Designing a minibinder against a putative acetyltransferase from Celerinatantimonas

Target sequence: MAVIELIKPEHDAQIEQIVHTVLAEFGASGPGYACADPQLKSLSHFYRPEKMNYWVALNEHNKVLGGAGIGPLTATEGFCELQKMYLLPEGRSLGIGQQLMQTCLAFAQHYYQACYLETLDHMDSAQKLYRRNGFKRISQPLGQTGHSRCNTWYLRSF

Starting binder sequence: DEVELAKKGDMYVLRYRSPRYGEKALFMSEKEYEKLKKMSDEELIEFAEKFFRRREEYRRRNR

Structure prediction before any mutation:
Amino acid sequence: MAVIELIKPEHDAQIEQIVHTVLAEFGASGPGYACADPQLKSLSHFYRPEKMNYWVALNEHNKVLGGAGIGPLTATEGFCELQKMYLLPEGRSLGIGQQLMQTCLAFAQHYYQACYLETLDHMDSAQKLYRRNGFKRISQPLGQTGHSRCNTWYLRSF
Amino acid sequence: DEVELAKKGDMYVLRYRSPRYGEKALFMSEKEYEKLKKMSDEELIEFAEKFFRRREEYRRRNR
């Protein structure tokens, strides 16, 4: 069982650890991956601007099971990026991946014309979730995200 | 207090409305949904209230 809420400062350390754990699980550690982003130290602070939000999934003990966020796509006007969408294994069977996705997209459509994301080609379950939610694979990256090691890109128009 | 247990595609959700906690949604697995589906509305209200009470208690213990 889990609830989905906006990130608070008390969640920052758990989310940072989840990002490192999940990316290490899929072999995506080091420079050029999201785990190298300096904002991971204070994710709640990073997402304070009006057109940005990060949501976390929490169990009854307030353990963070994962999260996802929306921010502007650097160097691409009117587009957002789906950011740091990661779930611990125990969070992957609760339908919260779909709910996090729908929450992010409902927010994004108020401010942006399209949503972009970057991932790795071996993250099969994540890619199925993206396609189910109207994302289509594109042949090259957009914007300037700093995630040079990602090799798979998706875009959904609103 | 009010509750609604619902299935939406592959998502299973208990909606809960409470003066104390406001409007909430609890997401669950199919196995958890099948257990809650057997409960009355009164039992579902008690279940949801206990979930949010545990969250408050845990937060106090870990201050």
């Amino acid at each position: 069982m889990a609830v989905i809420e906006l990130i608070k400062p008390e969640h920052d350390a758990q989310i940072e650890q989840i990002v490192h754990t999940v990316l290490a699980e899929f072999g995506a550690s080091g420079p050029g991956y999201a785990c190298a982003d300096p904002q991971l130290k204070s994710l709640s602070h990073f997402y304070r601007p009006e057109k940005m939000n990060y949501w976390v999934a929490l169990n009854e003990h307030n353990k963070v099971l994962g999260g996802a966020g929306i921010g502007p796509l650097t160097a691409t006007e009117g587009f957002c990026e789906l950011q740091k969408m990661y779930l611990l294994p125990e969070g992957r069977s609760l339908g919260i991946g779909q709910q996090l996705m729908q929450t992010c997209l409902a927010f994004a459509q108020h401010y942006y014309q399209a949503c972009y994301l970057e991932t790795l080609d071996h993250m099969d379950s994540a890619q199925k979730l993206y396609r189910r939610n109207g994302f289509k694979r594109i042949s090259q990256p957009l914007g300037q995200t700093g995630h040079s090691r990602c090799n798979t890109w998706y875009l959904r128009s609103f | 207090d009010e509750v609604e247990l619902a299935k939406k595609g592959d998502m299973y959700v208990l909606r809960y409305r409470s003066p104390r906690y406001g409007e909430k949604a609890l997401f669950m697995s199919e196995k958890e949904y099948e257990k809650l589906k057997k409960m009355s509305d009164e039992e579902l209200i008690e279940f949801a209230e206990k979930f949010f009470r545990r969250r408050e208690e845990y937060r106090r213990r870990n201050r």

All structures and effects on binding described here come from computation, not from experiment.

Step 1. Binding to the target after L26I and F27Y is predicted to improve on the starting design, our first reference. Both positions lie in the binder's third strand. Ile26 rests against the target's Met1, as leucine did. Tyr27 keeps the backbone hydrogen bond to the target's Ala2 and the contacts with Ile4 and Gln99, though it loses Ile96 in this model. These conservative changes may refine the fit, but the contacts do not explain the gain. Both mutations are carried into the new reference.

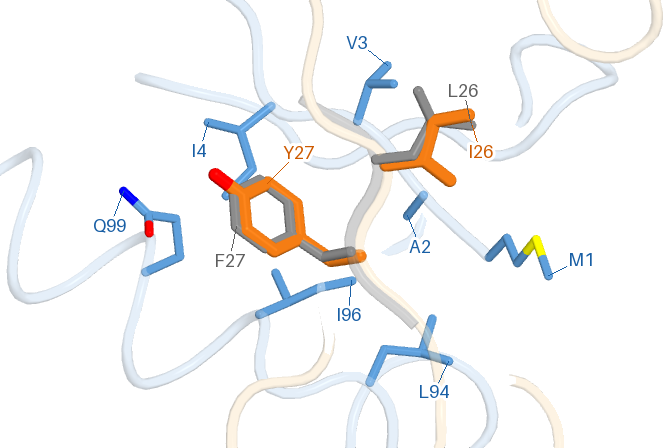
F27Y and L26I near the target's Met1, Ala2, Ile4, Ile96 and Gln99, with old side chains in gray, new ones in orange and target residues in blue. Throughout, dashed lines are the polar contacts of just the one model drawn; only those that persist from model to model count as bonds in the text.

Step 2. The predicted change in binding for R54T is an increase. In the binder's second helix, Arg54 lay against the target's Glu60 and formed a salt bridge with it. Threonine keeps the contact without the charge pairing. An exposed salt bridge can be worth little once the costs of shedding water and immobilizing a long side chain are paid, which may be the case here. Thr54 joins the reference.

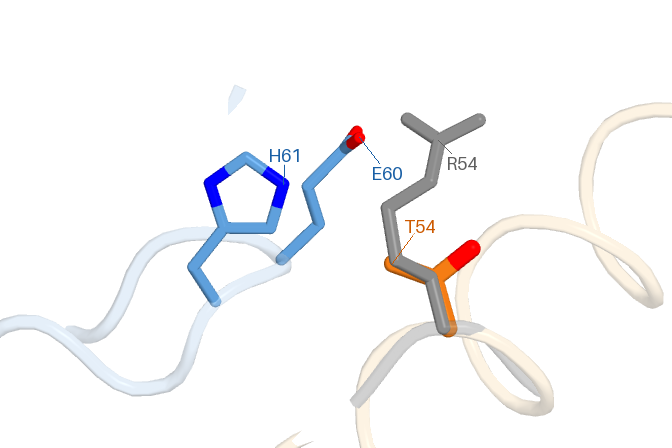
R54T beside the target's Glu60 and His61.

Step 3. M11L with Y27W is predicted to weaken binding. In the binder's second strand, Met11 touched the target's Gln98, Gln99 and Gln102, whereas leucine meets Gly95 and Gln98. Trp27 preserves the backbone bond to Ala2 and the contact with Gln99, but touches Ile96 instead of Ile4. The larger ring may sit less well, although either mutation could be responsible. Neither is kept.

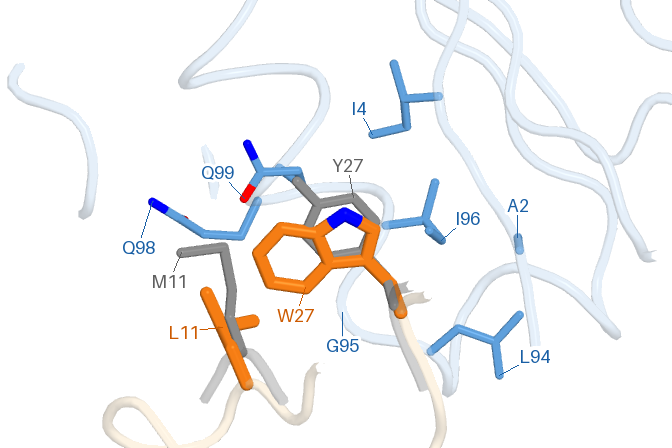
Y27W and M11L with the target's Ala2, Ile4, Gly95, Ile96, Gln98 and Gln99.

Step 4. After Y12R and F47V, the predicted affinity is higher. Tyr12, in the binder's second strand, had no stable contact with the target, but arginine donates a hydrogen bond to the backbone of the target's Ser93. Val47, in the second helix, touches the target's Met1 as phenylalanine did. Elsewhere the binder's Met28 and Leu36 lose Met1, while its Phe51 gains Ala2 and Asn59. The new bond and this repacking are both plausible causes. The reference takes both mutations.

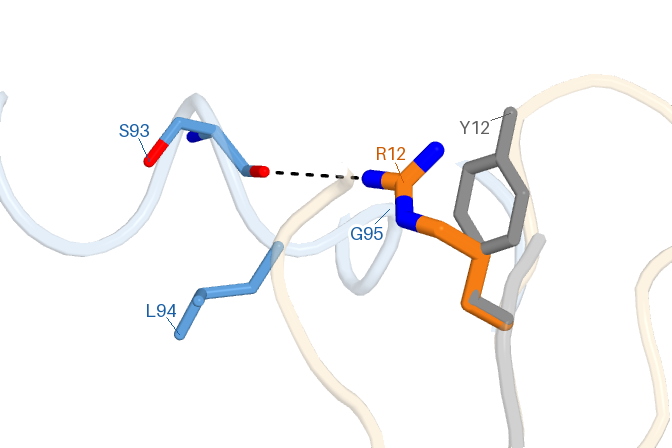
Y12R near the target's Ser93, Leu94 and Gly95.

Step 5. The binder with R55L and R59L is predicted to underperform the reference by a wide margin. Arg55, in the second helix, formed a salt bridge with the target's Glu5 and hydrogen bonds with Asn62. Leucine retains the backbone bond to Glu60 and lies against Glu60 and Asn62, but those other polar links are gone. Leu59 settles against Asn62, which Arg59 only grazed. Losing Arg55's interactions is the likelier cause, since a hydrocarbon side chain cannot replace them. Both arginines stay.

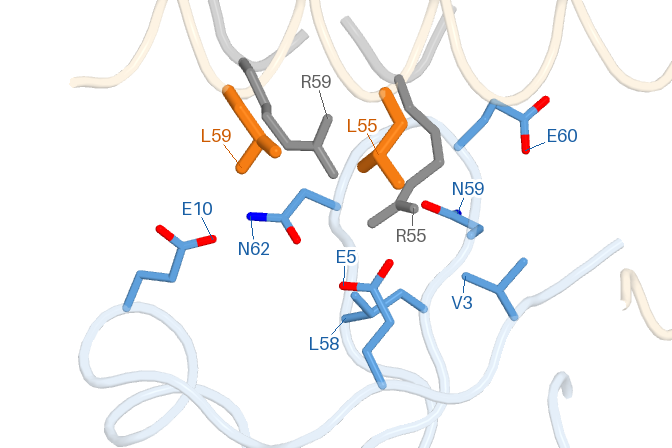
R55L and R59L with the target's Glu5, Glu60 and Asn62.

Step 6. Following M28F, F51S and Y58H, the target is expected to be bound far worse than by the reference. No reliable complex emerges, so the new contacts are unknown. Previously the binder's Met28, in a loop, skimmed the target's Met1, Ser93 and Leu94, and its Tyr58 leaned on His61. Phe51 spanned the target's Met1, Ala2, Val3, Asn59 and Glu60. A small polar serine could hardly cover that surface, making F51S the leading suspect. All three mutations are discarded.

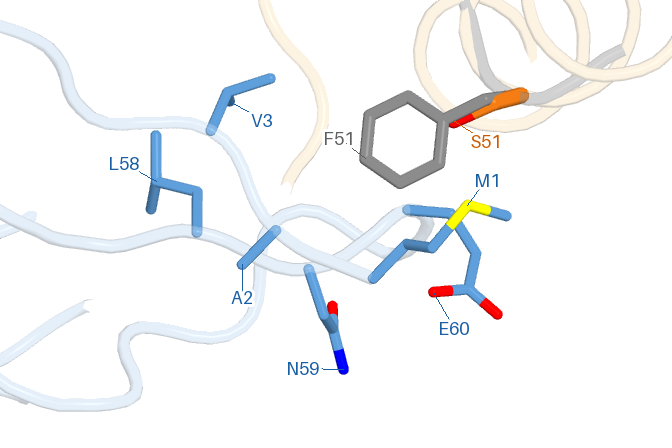
F51S, with the variant laid onto the earlier design's pose, near the target's Met1, Ala2, Val3, Asn59 and Glu60.

Step 7. Binding after Y27R and V47I is predicted to be greatly reduced. In the current reference, Tyr27 touches the target's Ile4, Ile96 and Gln99. Arginine keeps Gln99 and the backbone bond to Ala2 but loses both isoleucines. Ile47 still meets the target's Met1, and the binder's Met11 gains Gln102. Replacing a ring with a charged group beside a hydrophobic patch probably does the harm, though V47I may contribute. The reference stands.

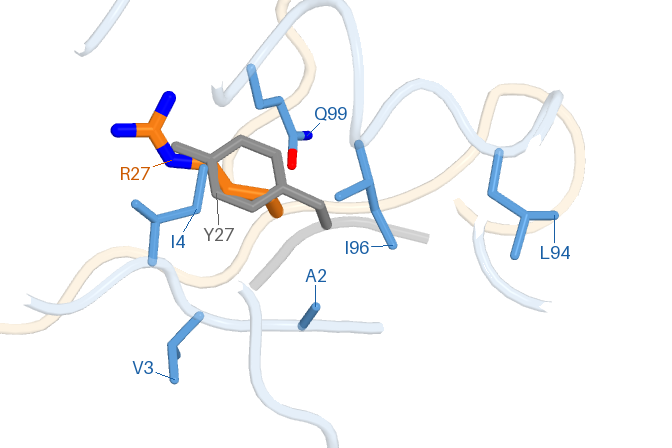
Y27R near the target's Ala2, Ile4, Ile96 and Gln99.

Step 8. For Y58A, the calculation gives essentially no change in binding. Alanine, late in the binder's second helix, still touches the target's His61, as tyrosine did. The ring therefore seems to add little, and contact close to the helix backbone may suffice. With no gain, Tyr58 is retained.

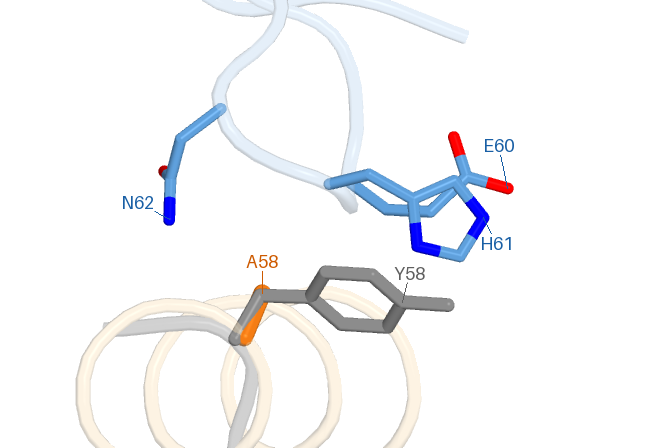
Y58A beside the target's Glu60, His61 and Asn62.

Step 9. Y27E is predicted to weaken binding. Like arginine, glutamate holds the backbone bond to the target's Ala2 and the contact with Gln99 while giving up Ile4 and Ile96. The binder's Met11 picks up Gln98 and Gln102, evidently without compensating. This single mutation shows that position 27 matters in its own right, and the two charged variants suggest that the isoleucines need an uncharged, hydrophobic partner. Tyr27 stays.

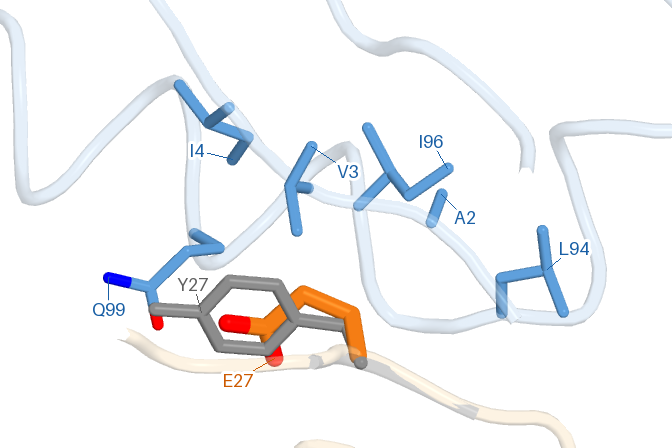
Y27E near the target's Ala2, Ile4, Ile96 and Gln99.

Step 10. After R12Q and M28N, the computed affinity is lower. The shorter, neutral Gln12 loses arginine's hydrogen bond to the backbone of the target's Ser93 and finds no lasting substitute. Asn28 makes firmer contact with the target's Met1 than methionine did, and the binder's Met11 gains Gln98. The result agrees with step 4 in suggesting that the Arg12 bond is useful, though neither step tests it alone. Both mutations are dropped.

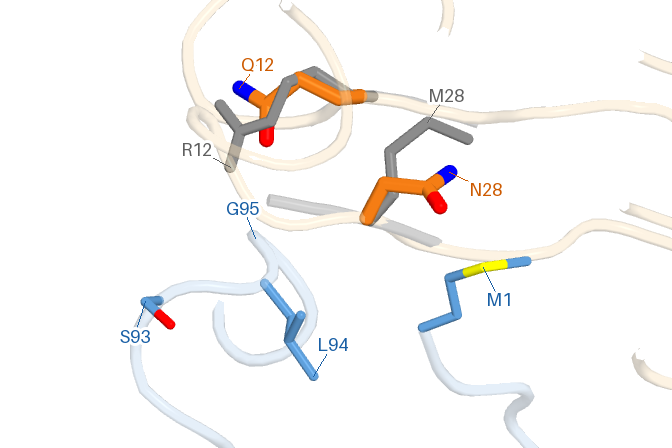
M28N and R12Q with the target's Met1, Ser93, Leu94 and Gly95.

Step 11. The binder with T54N and Y58A is predicted roughly to match the reference. Asn54 adds a hydrogen bond to the existing contact with the target's Glu60, and Ala58 again touches His61. Since Y58A alone was neutral, the added bond appears to bring little. As in step 2, polar pairing between position 54 and Glu60 goes unrewarded, perhaps because water serves the glutamate equally well. The reference is unchanged.

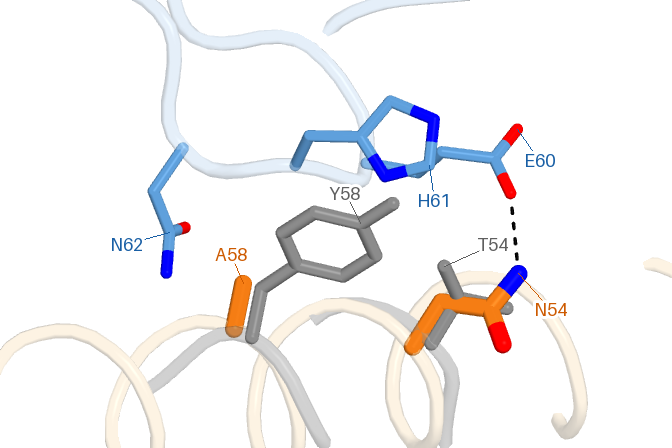
Y58A and T54N beside the target's Glu60, His61 and Asn62.

Step 12. Following Y27W and F51E, the target is expected to be bound much less well. The binding arrangement becomes too uncertain to assign contacts. Both of the original rings covered hydrophobic target residues, Ile4 and Ile96 for Tyr27, and Met1 and Val3 for Phe51. Glutamate at 51 would put a charge against the latter pair and near the like-charged Glu60. Trp27 allowed a defined complex in step 3, so suspicion falls mainly on F51E. Neither is adopted.

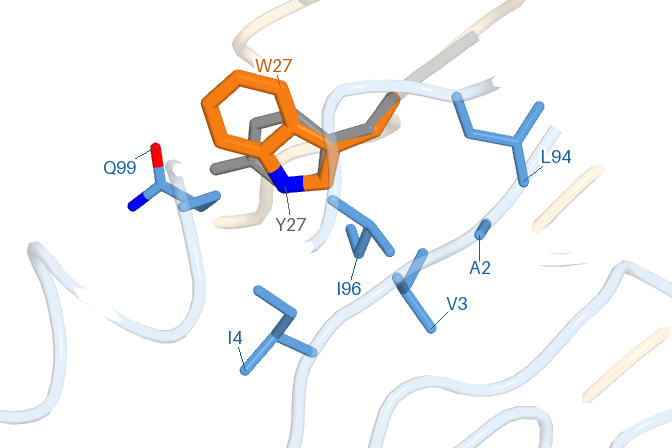
Y27W near the target's Ala2, Ile4, Ile96 and Gln99.

Step 13. Binding after S29F and Y58H is predicted to fall sharply. Ser29, in the loop after the binder's third strand, only brushed the target's Ser93 and Leu94, whereas phenylalanine presses against Ser93. His58 maintains the contact with the target's His61. Elsewhere, the salt bridge between the binder's Asp10 and the target's Arg132 disappears. Bulk at 29 may shift the binder enough to break it, although a cost from His58 cannot be excluded. Both mutations are set aside.

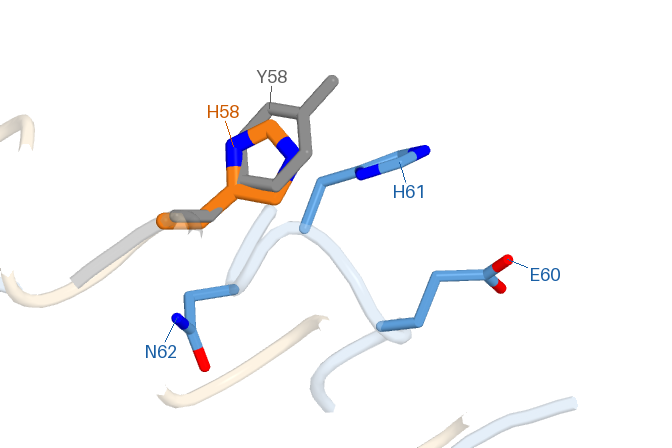
Y58H beside the target's Glu60, His61 and Asn62.

Step 14. The predicted change in binding for S29Y with Y58W is a decrease. Tyr29 lies against the target's Ser93 and Leu94 and hydrogen bonds to the backbone of Glu90. Trp58 bonds to the backbone of the target's His61 and extends its contact to Asn62. Despite these additions, the bridge from the binder's Asp10 to Arg132 is lost again. Its loss with both rings tried at 29 suggests that new local contacts can come at the expense of the overall fit. The reference is retained.

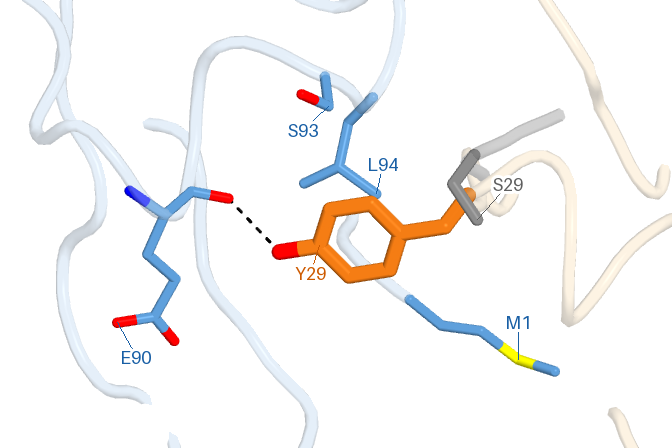
S29Y near the target's Glu90, Ser93 and Leu94.

Step 15. R59K is predicted to leave binding about the same. Near the end of the binder's second helix, lysine contacts the target's Asn62 more fully than arginine did, but also brings its positive charge close to the target's Lys8. The binder's Met11 gains Gln98. These effects may cancel, or each may simply be small. The mutation is not taken up at this step.

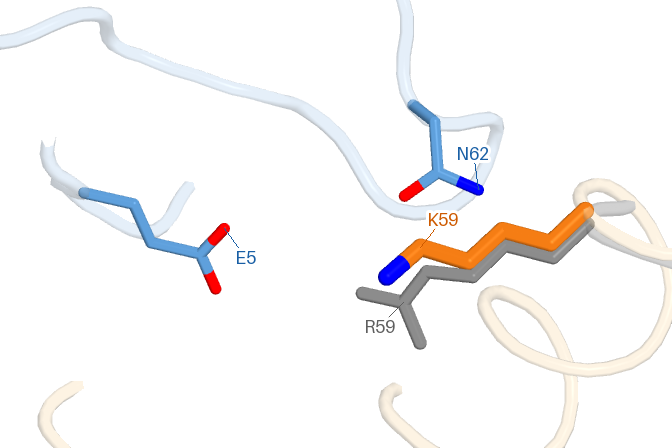
R59K with the target's Glu5 and Asn62.

Step 16. After E30M, E32I and F51A, the predicted affinity is far lower, and no dependable complex is obtained. In the binder's first helix, Glu30 only grazed the target's Ser93, but Glu32 lay against Met1 and hydrogen bonded to its backbone, a bond that isoleucine's side chain cannot make. Alanine at 51 removes the ring covering Met1 and Val3. Every replacement of Phe51 has now accompanied the loss of a defined complex, which strongly implicates it, though other mutations were always present. None of the three is kept.

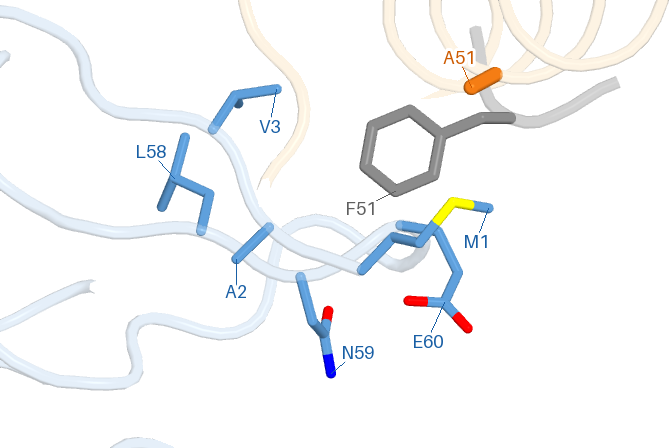
F51A near the target's Met1, Ala2, Val3, Asn59 and Glu60.

Step 17. The binder with M11V, R59K and R63Q is predicted to outbind the reference. Val11 touches the target's Gln98, whereas Met11 in the reference touched Gln99. Lys59 again lies near the target's Lys8, and the terminal residue 63 makes no persistent contact before or after. Because R59K alone was neutral, the gain more likely involves the other mutations. Valine favors strands and may steady this one, while Gln63 lowers the positive charge, but the contacts do not settle the cause. All three enter the reference.

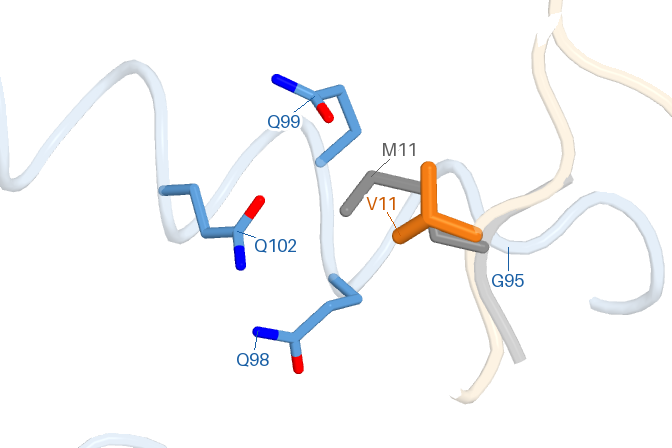
M11V near the target's Gly95, Gln98, Gln99 and Gln102.

Step 18. Following A25R, the target is expected to be bound about as well as by the reference. Position 25, in the binder's third strand, makes only glancing contact with the target's Ala2 and Val3, whether it holds alanine or arginine. The long charged side chain apparently finds neither a partner nor an obstacle. Ala25 stays.

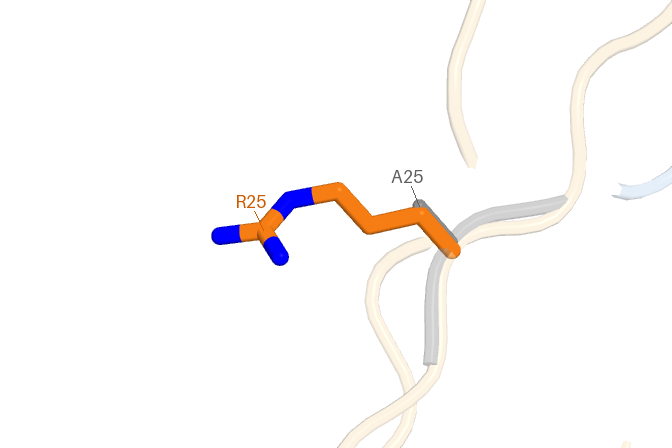
A25R, with no target residue close enough to be drawn.

Step 19. Binding after K59R is predicted to be essentially unchanged. Restoring arginine removes the close approach to the target's Lys8 and leaves a slight touch on Asn62. Together with step 15, this suggests that the nearby like charge costs little and that either basic residue serves. Lys59 remains.

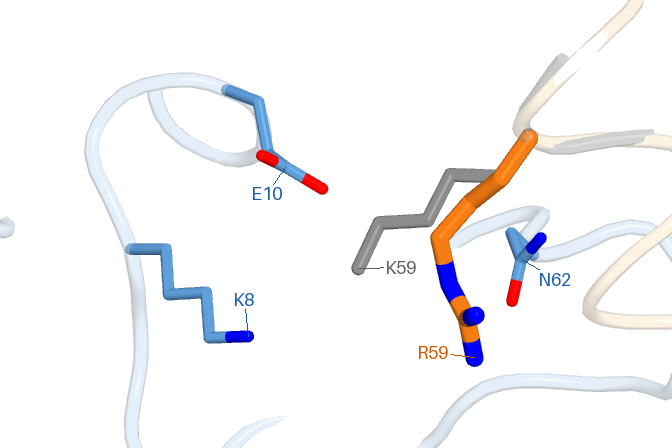
K59R near the target's Lys8, Glu10 and Asn62.

The best design is the reference established in step 17, carrying M11V, Y12R, L26I, F27Y, F47V, R54T, R59K and R63Q. It is predicted to bind far better than the starting design, and its interface is modelled with confidence.

Final binder sequence: DEVELAKKGDVRVLRYRSPRYGEKAIYMSEKEYEKLKKMSDEELIEVAEKFFRTREEYKRRNQ

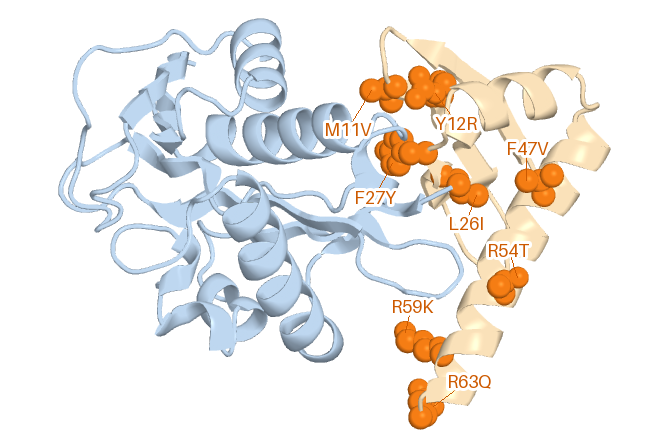
The whole final complex, with the target in pale blue, the binder in pale orange and the side chains that differ from the start as orange spheres.

The predictions favor a binder that surrounds the first residues of the target chain with hydrophobic side chains. Binder position 27 pairs its backbone with the target's Ala2 and is best served, among the residues tried, by tyrosine against Ile4, Ile96 and Gln99. Phe51 appears central, covering Met1, Ala2 and Val3 and reaching Asn59 and Glu60. The binder's Ile26, Val47 and Phe52 complete the cover of Met1 and Val3, and its Glu32 hydrogen bonds to the backbone of Met1.

Around this core, the predictions favor keeping the binder's Arg55 for the target's Glu5 and Asn62, Arg12 for the backbone of Ser93, and Asp10 for Arg132, although none of these was changed alone. A compact, neutral threonine or asparagine suits position 54 beside Glu60, and valine at 11, against Gln98, belongs to the best combination. There is latitude for alanine or arginine at 25, tyrosine or alanine at 58, and lysine or arginine at 59.

The predictions disfavor a charge at binder position 27 and, judging from combined mutations, tryptophan there, small or charged residues at 51, leucine at 55 and bulky rings at 29. Added contacts are not enough in themselves: the favored designs preserve the hydrophobic core together with the polar links around it.